# Side-chain changes in a nanobody designed against a BrnT family toxin

The target was a BrnT family toxin from Pseudomonadota, possibly represented here by a single domain. The modelled site comprised strands bearing aromatic and aliphatic side chains, together with neighbouring loops containing several glutamates.

Target sequence: MRVHFDPAKNERNVRNRGLSFELAAEFDFETALVYVDERRDYGETRYVALGLLDGRLHVLCFTEASDGIRVISFRKANSREVSRYAKVESSR

The binder was a nanobody (VHH) of 123 residues, with this starting sequence: EVQLVESGGGLVQPGGSLRLSCAASGFTFSSKAMSWVRQAPGKGLEWIGVIWDSGSTKYNPSLKSLVTISRDNSKNTLYLQMNSLRAEDTATYYCARGFFLRAIPNVFFLDIWGQGTTVTVSS

Here is the predicted structure of the unmutated complex.
Amino acid sequence: MRVHFDPAKNERNVRNRGLSFELAAEFDFETALVYVDERRDYGETRYVALGLLDGRLHVLCFTEASDGIRVISFRKANSREVSRYAKVESSR
Amino acid sequence: EVQLVESGGGLVQPGGSLRLSCAASGFTFSSKAMSWVRQAPGKGLEWIGVIWDSGSTKYNPSLKSLVTISRDNSKNTLYLQMNSLRAEDTATYYCARGFFLRAIPNVFFLDIWGQGTTVTVSS
Repeated sequence: MRVHFDPAKNERNVRNRGLSFELAAEFDFETALVYVDERRDYGETRYVALGLLDGRLHVLCFTEASDGIRVISFRKANSREVSRYAKVESSR
Repeated sequence: EVQLVESGGGLVQPGGSLRLSCAASGFTFSSKAMSWVRQAPGKGLEWIGVIWDSGSTKYNPSLKSLVTISRDNSKNTLYLQMNSLRAEDTATYYCARGFFLRAIPNVFFLDIWGQGTTVTVSS
């Protein structure tokens, strides 16, 4: 799986959050909660994934590419998102 | 609000047939892939199949001879036709908006679920 992204967005994310978009390659999609992002008509299907990276919950917004994903945004999850994830995991 | 409501479950004899329906509202049904999933009593979830907006389908290989998924976009309705039903087909059947991602083909993602409809296959 390849990880594509806008280098300028990645540089800002590293500067502001210490989080490279390249780390999306290590994101745990198998246990993630993934939703179609319907907040806008983006002209493409966008997804939001709430899942683990290095044992910590993150939020990854992405689209599909032919050989992987294209990262739109990547950040640590907030406390409400952690609580939501924990509730769903306990019901599995 | 986005809703999926299944119907058509009930008691059916072994060897019988049943068609389940799923009424969708609150989103553009004709542009979304849709799926059926079932859960037998005391078992985990079992994916049945998916139908894309194109009308193309993909089925769980173990079930493909028993089921047919179809859609009627004019009625915002998803269907599951089941034939030659057996006792092991007893389950709660869920309609879901779900998808595979090409980058992660072994994981099926479901973001909206219905409440389920129960099918019991028994003499």

Residues were numbered sequentially along each chain, without an antibody numbering scheme. All structures and outcomes came from computation, and no affinity was measured. Each candidate was made from, and compared with, the best design so far.

## Alanine 103 to tyrosine

With alanine 103 changed to tyrosine in CDR3, the binder's third antigen-binding loop, predicted binding came out weaker than for the starting design. Neither molecule could be placed reliably on the target, so contacts offered no explanation. Alanine was retained.

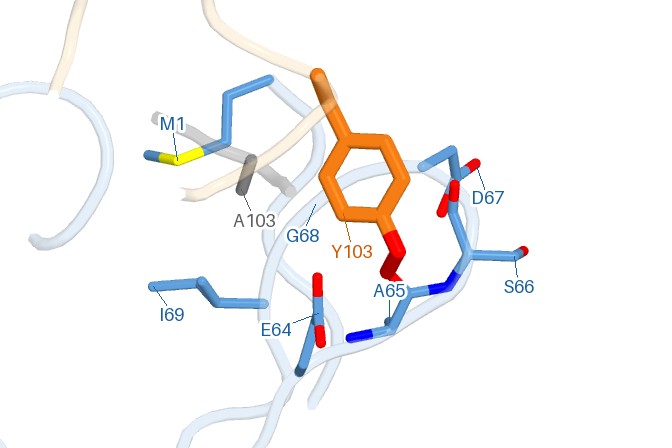
Alanine 103 to tyrosine, with the old side chain in gray, the new one in orange and target residues, including Met1, Glu64 and Gly68, in blue. These views use one predicted model apiece and draw its polar contacts as dashes; a bond that most other predictions lack is treated as absent in the text.

## Aspartate 53 to leucine and phenylalanine 99 to proline

After aspartate 53 in CDR2 was changed to leucine and phenylalanine 99 in CDR3 to proline, the binder was predicted to hold the target more loosely. The pair removed a charge and an aromatic ring, but the binding geometry was uncertain before and after, and their effects could not be separated. Both changes were dropped.

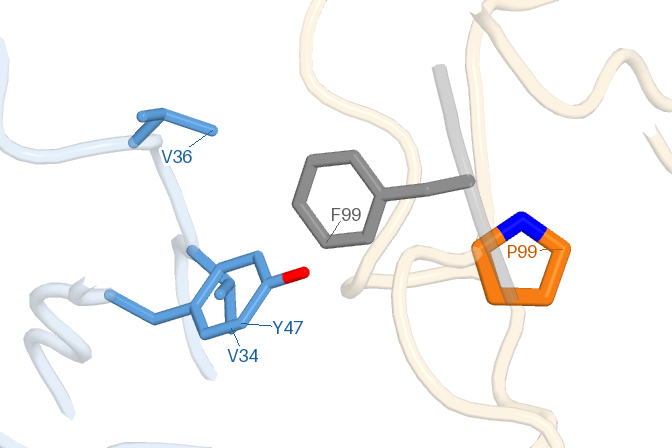
Phenylalanine 99 to proline, with target Val34, Val36 and Tyr47.

## Valine 107 to phenylalanine

When valine 107 in CDR3 was changed to phenylalanine, the nanobody became a looser predicted partner. No dependable model showed what either the small branched side chain or the larger ring touched. The starting design was kept.

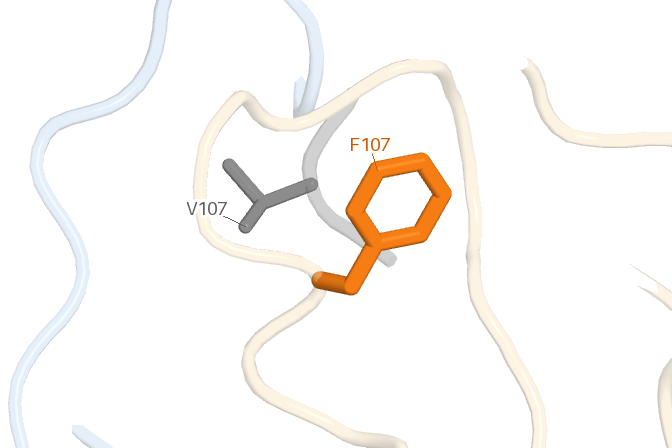
Valine 107 to phenylalanine in superimposed binders, with no target residue near enough to draw.

## Phenylalanine 99 to tryptophan and leucine 101 to histidine

For phenylalanine 99 to tryptophan combined with leucine 101 to histidine, the computed binding outlook was negative. One change enlarged a CDR3 ring and the other made a nearby position more polar. The interface remained unresolved, neither change could be blamed individually, and both were discarded.

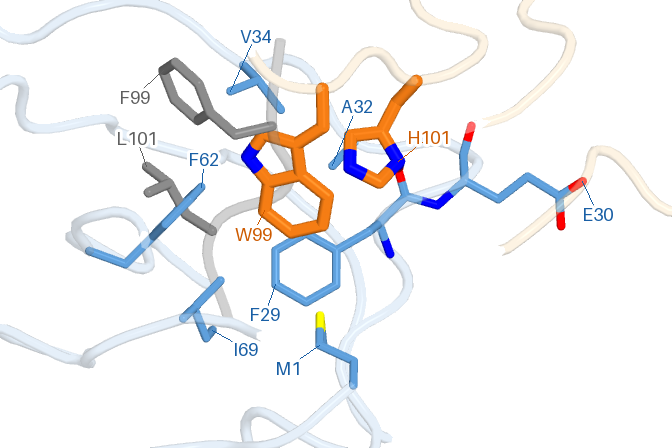
Phenylalanine 99 to tryptophan and leucine 101 to histidine in superimposed binders, with target residues including Phe29, Val34 and Phe62.

## Leucine 101 to phenylalanine

Relative to the starting design, changing leucine 101 to phenylalanine made the nanobody a poorer predicted binder. This CDR3 position stayed hydrophobic while gaining bulk, but neither complex was defined well enough to trace the loss to a contact. Leucine was retained.

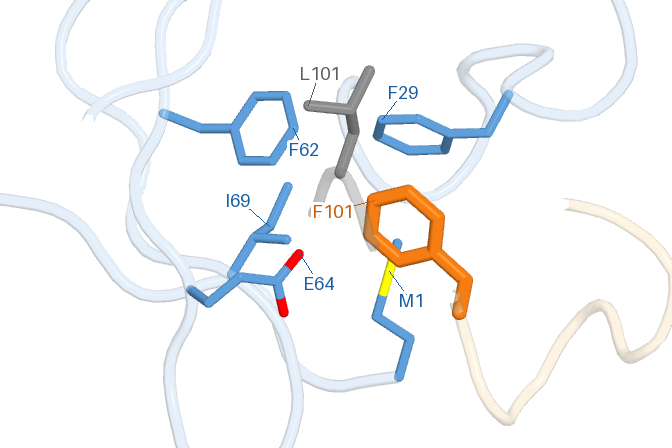
Leucine 101 to phenylalanine in superimposed binders, with target residues including Phe29, Phe62 and Glu64.

## Phenylalanine 109 to proline

With phenylalanine 109 changed to proline, modelled binding came out weaker, and the candidate was set aside. Proline removed an aromatic ring and restricted the CDR3 backbone. Either effect might have mattered, although there were no trustworthy contacts to compare.

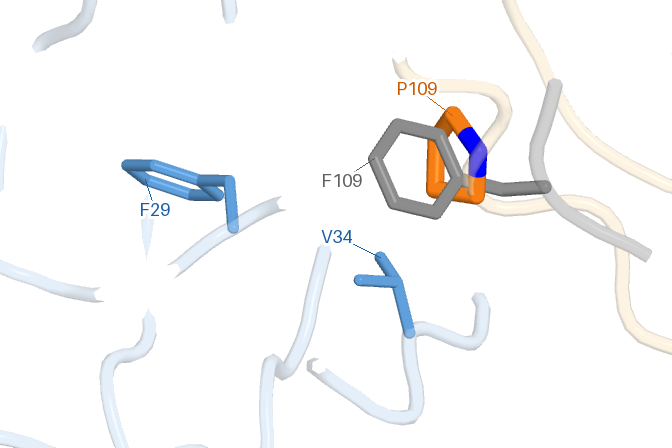
Phenylalanine 109 to proline, with target Phe29 and Val34.

## Phenylalanine 27 to tyrosine

After phenylalanine 27 in CDR1 was changed to tyrosine, the binder was expected to grip the target less tightly. Its placement was doubtful with either residue, leaving the cost of the added hydroxyl unexplained. The starting sequence remained the best design so far.

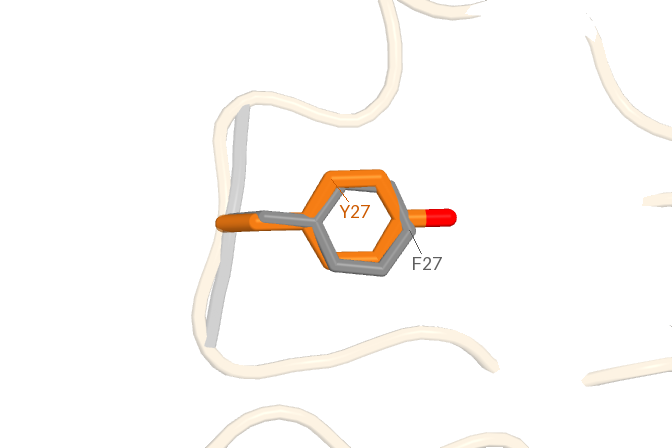
Phenylalanine 27 to tyrosine in superimposed binders, with no target residue within drawing range.

## Isoleucine 104 to valine

When isoleucine 104 in CDR3 was changed to valine, the nanobody became a tighter predicted partner. Whereas the Ile104 design had lacked a credible orientation, this candidate settled onto the target with Val104 against target Phe29.

Valine preserved the branched, hydrophobic character of isoleucine with one fewer carbon. The shorter side chain may have fitted more easily beside the target's ring and allowed the rest of the loop to seat. Val104 was carried forward.

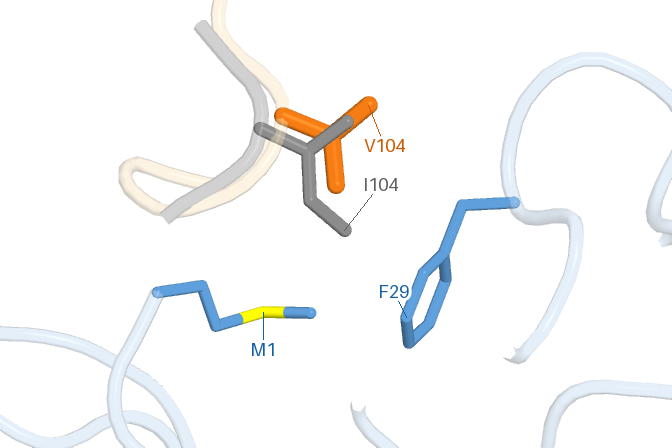
Isoleucine 104 to valine, with target Met1 and Phe29.

## Phenylalanine 99 to leucine

For phenylalanine 99 to leucine, the predicted binding outlook was strongly negative compared with the Val104 design. Binder Phe99 had rested against target Val34, Tyr35, Val36 and Tyr47, whereas the Leu99 candidate could not be positioned with confidence. This patch on the strands probably suited a broad, flat ring, which leucine could not replace through hydrophobicity alone. Phe99 was kept.

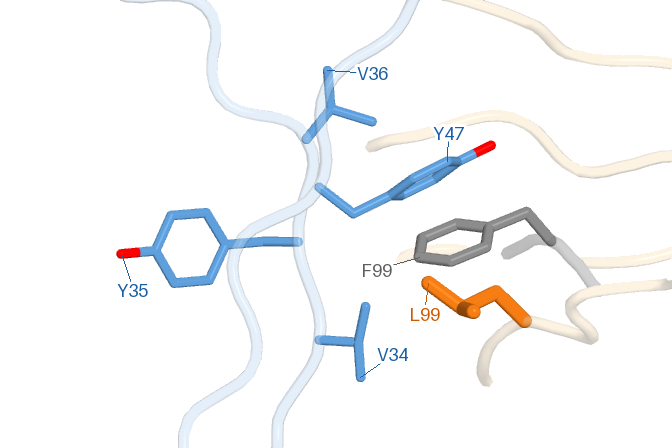
Phenylalanine 99 to leucine, with target Val34, Tyr35, Val36 and Tyr47.

## Phenylalanine 109 to tyrosine

Relative to the best design so far, changing phenylalanine 109 to tyrosine gave a far poorer predicted binder. Binder Phe109 had lain against target Phe29 and Val34, and no reliable arrangement survived the change. The added hydroxyl may have been crowded, or deprived of hydrogen-bond partners, among these nonpolar side chains. The change was rejected.

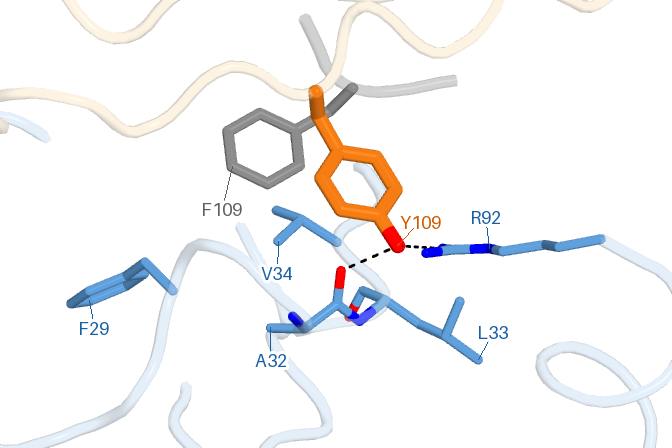
Phenylalanine 109 to tyrosine, with target residues including Phe29, Ala32 and Val34.

## Aspartate 111 to proline

With aspartate 111 changed to proline near the end of CDR3, computed binding came out far weaker. Binder Asp111 had contacted target Tyr35 and hydrogen-bonded to the backbone of target Val36, while the proline complex was poorly defined. Proline had no polar side chain to supply that bond and may also have distorted the base of the loop. Aspartate was retained.

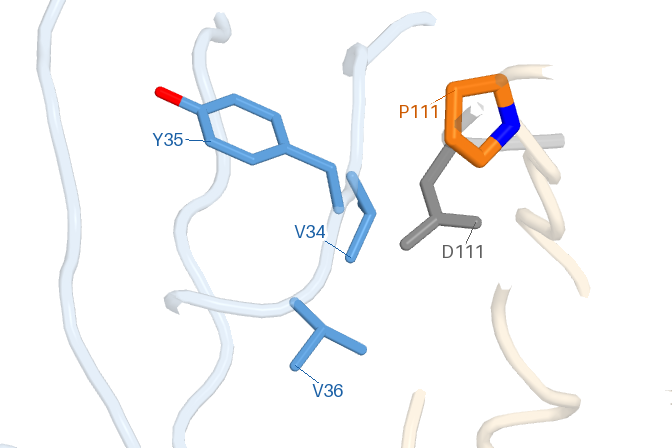
Aspartate 111 to proline, with target Val34, Tyr35 and Val36.

## Arginine 102 to tyrosine

After arginine 102 in CDR3 was changed to tyrosine, the binder was predicted to hold on much more loosely. Arg102 had hydrogen-bonded through its own backbone to target Glu64 and had also bonded to the backbone of target Ala65. With tyrosine, no convincing binding mode emerged. A bulky, rigid ring was perhaps harder to accommodate beside this target loop than a flexible chain, and arginine stayed.

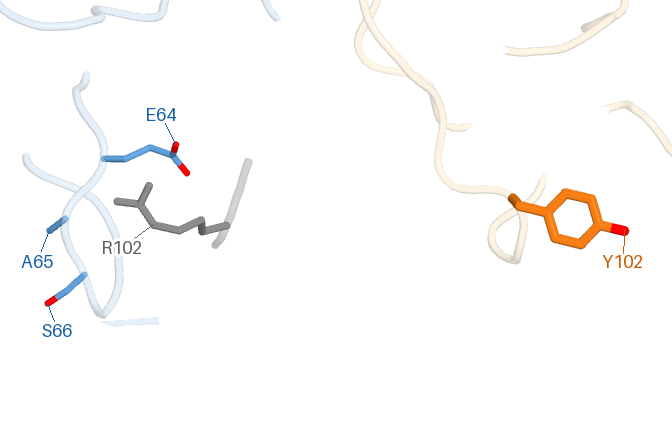
Arginine 102 to tyrosine in superimposed binders, with target Glu64, Ala65 and Ser66.

## Alanine 103 to lysine

When alanine 103 was changed to lysine, the nanobody became a much looser predicted partner. Binder Ala103 had nestled against target Met1 and Gly68, but the lysine candidate had no dependable placement. Together with the earlier tyrosine result, this suggested little room for a large side chain, although lysine's charge could also have contributed. Alanine was kept.

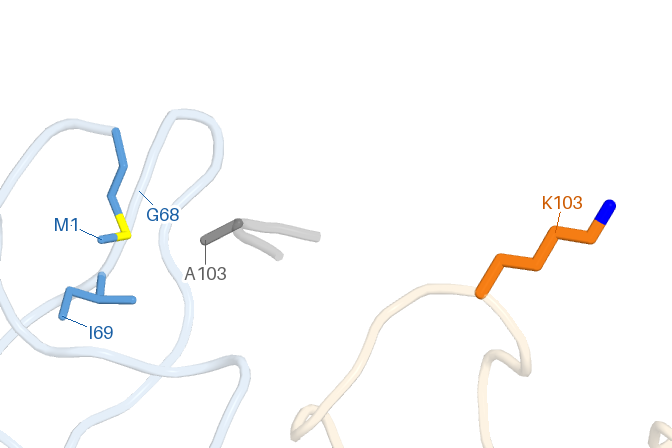
Alanine 103 to lysine in superimposed binders, with target Met1, Gly68 and Ile69.

## Leucine 101 to phenylalanine in the Val104 design

For leucine 101 to phenylalanine, now in the presence of Val104, the computed binding outlook was sharply negative. Binder Leu101 had fitted against target Tyr47, Phe62 and Glu64, and the interface became uncertain with Phe101. The losses in both backgrounds suggested that leucine's shape mattered more than pairing a ring with the target's aromatic residues. The change was again dropped.

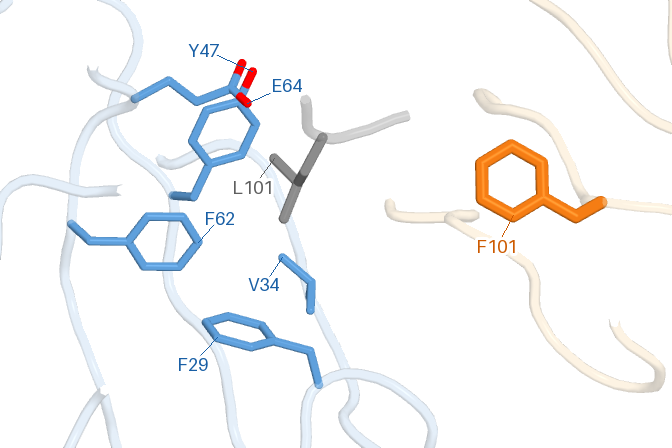
Leucine 101 to phenylalanine in superimposed binders, with target residues including Tyr47, Phe62 and Glu64.

## Valine 107 to arginine

Relative to the best design so far, changing valine 107 to arginine made the nanobody a better predicted binder. Val107 had simply rested against target Glu30. Arg107 kept that contact and added hydrogen bonds to the target backbone at Phe29, Glu30 and Ala32.

The gain plausibly arose because arginine's long side chain brought hydrogen-bond donors to the backbone carbonyls of this loop. Neither valine nor the phenylalanine tried earlier had such donors in its side chain. Arg107 was carried forward with Val104.

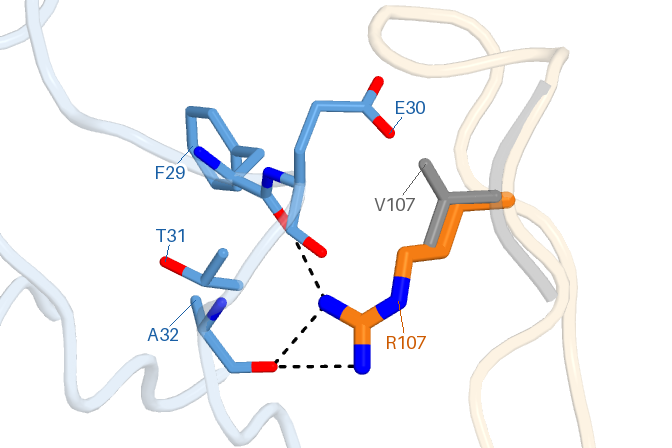
Valine 107 to arginine, with target Phe29, Glu30, Thr31 and Ala32.

## Arginine 97 to lysine

With arginine 97 changed to lysine at the start of CDR3, predicted binding came out far weaker. Arg97 had both packed against target Glu38 and formed a salt bridge with it, whereas Lys97 kept only the salt bridge. Elsewhere, the backbone of binder Ala103 gained a hydrogen bond to target Glu64, and binder Arg107 approached the similarly charged target Arg92.

Positive charge alone therefore appeared insufficient. Arginine's flat guanidinium group may have provided a closer fit, although these contacts did not clearly account for the size of the loss. Arg97 was retained.

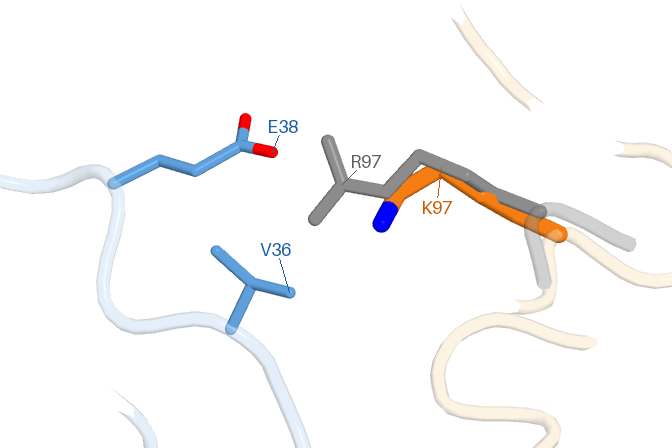
Arginine 97 to lysine, with target Val36 and Glu38.

## Arginine 102 to proline

After arginine 102 was changed to proline, the binder's modelled hold on the target was far looser. Arg102 had lain against target Glu64, hydrogen-bonded to it through the binder backbone, and bonded to the backbone of target Ala65. The proline candidate could not be oriented reliably. Lacking an amide hydrogen, proline may have disrupted the backbone bond to Glu64 or forced an unsuitable loop shape. It was not adopted.

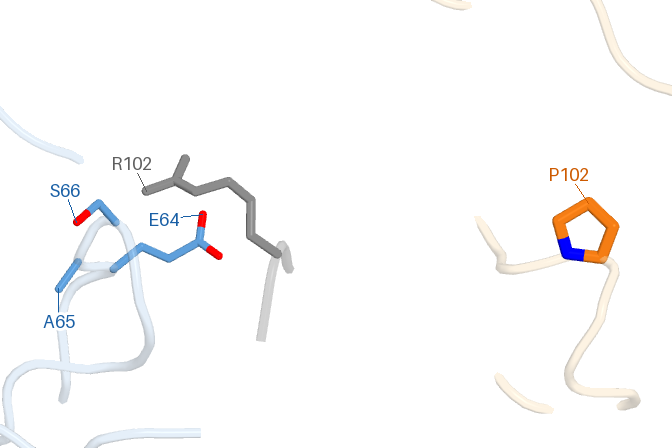
Arginine 102 to proline in superimposed binders, with target Glu64, Ala65 and Ser66.

## Phenylalanine 100 to lysine and asparagine 106 to threonine

When phenylalanine 100 was changed to lysine and asparagine 106 to threonine, both in CDR3, the nanobody became a tighter predicted partner. Position 100 only grazed target Glu64 with either side chain. Asn106 had made no persistent contact, whereas Thr106 hydrogen-bonded to target Glu30. Binder Arg107 also came near target Arg92, a potentially repulsive pairing.

The new hydrogen bond may have helped, as may the replacement of a little-used hydrophobic ring with a positive charge near an acidic surface. Neither change was tested alone, so neither could be given the credit. Both were carried forward.

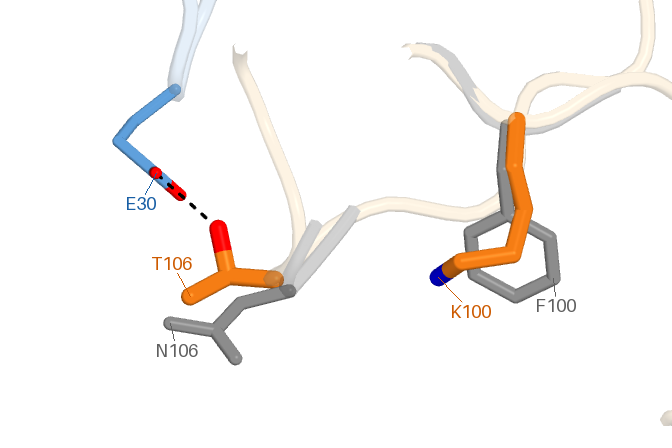
Asparagine 106 to threonine and phenylalanine 100 to lysine, with target Glu30.

## Arginine 102 to serine

For arginine 102 to serine, the predicted binding outlook was about neutral. In the best design so far, Arg102 made a salt bridge with target Glu64 in addition to its earlier packing and hydrogen bonds. Ser102 preserved only the bond from its own backbone to Glu64.

That backbone bond thus seemed more important than arginine's side-chain contacts. This reading also fitted the earlier losses, if tyrosine's bulk and proline's ring had each disturbed the bond. With no clear gain from serine, Arg102 was kept.

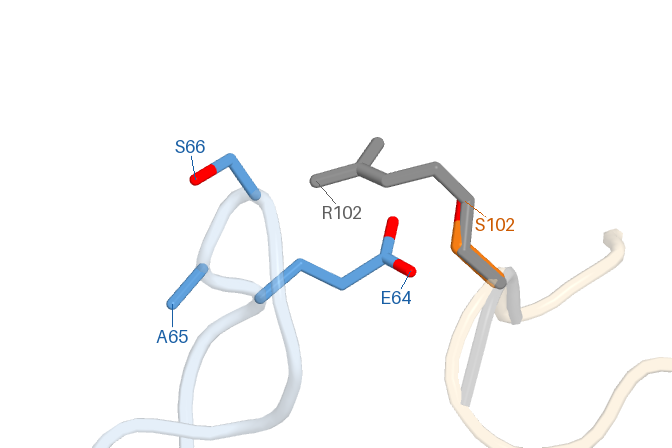
Arginine 102 to serine, with target Glu64, Ala65 and Ser66.

## The resulting design and the target's preferences

The best design overall combined isoleucine 104 to valine, valine 107 to arginine, phenylalanine 100 to lysine and asparagine 106 to threonine. Its predicted binding was far better than that of the starting design, and its interface was modelled with moderate confidence.

Final sequence: EVQLVESGGGLVQPGGSLRLSCAASGFTFSSKAMSWVRQAPGKGLEWIGVIWDSGSTKYNPSLKSLVTISRDNSKNTLYLQMNSLRAEDTATYYCARGFKLRAVPTRFFLDIWGQGTTVTVSS

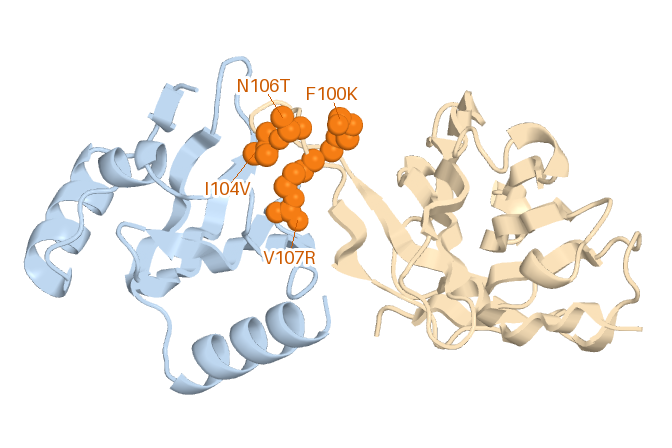
The whole final complex, with the target in pale blue, the binder in pale orange and side chains differing from the start as orange spheres.

The predictions favored an interface carried almost entirely by CDR3, with framework Val2 also touching target Glu38. Its hydrophobic centre called for closely matched shapes: binder Phe99 on target Val34, Tyr35, Val36 and Tyr47, binder Leu101 against target Tyr47 and Phe62, and binder Phe109 on target Val34. Compact side chains were preferred at binder Ala103 and Val104, beside target Met1 and Phe29, respectively.

Around this centre, the predictions favored arginine at binder position 97 for target Glu38, arginine at 107 for the backbone around target Glu30, and aspartate at 111 for the backbone of target Val36. Binder Lys100 and Thr106 were supported only as a pair. Position 102 accepted arginine or serine, both of which kept its backbone bond to target Glu64.

The changes to avoid, according to the same predictions, were proline at binder positions 102, 109 and 111, larger side chains at 101, 103 and 104, and the aromatic rings tried at 102 and 107. Even conservative replacements, namely lysine at 97, leucine at 99 and tyrosine at 109, carried large predicted costs.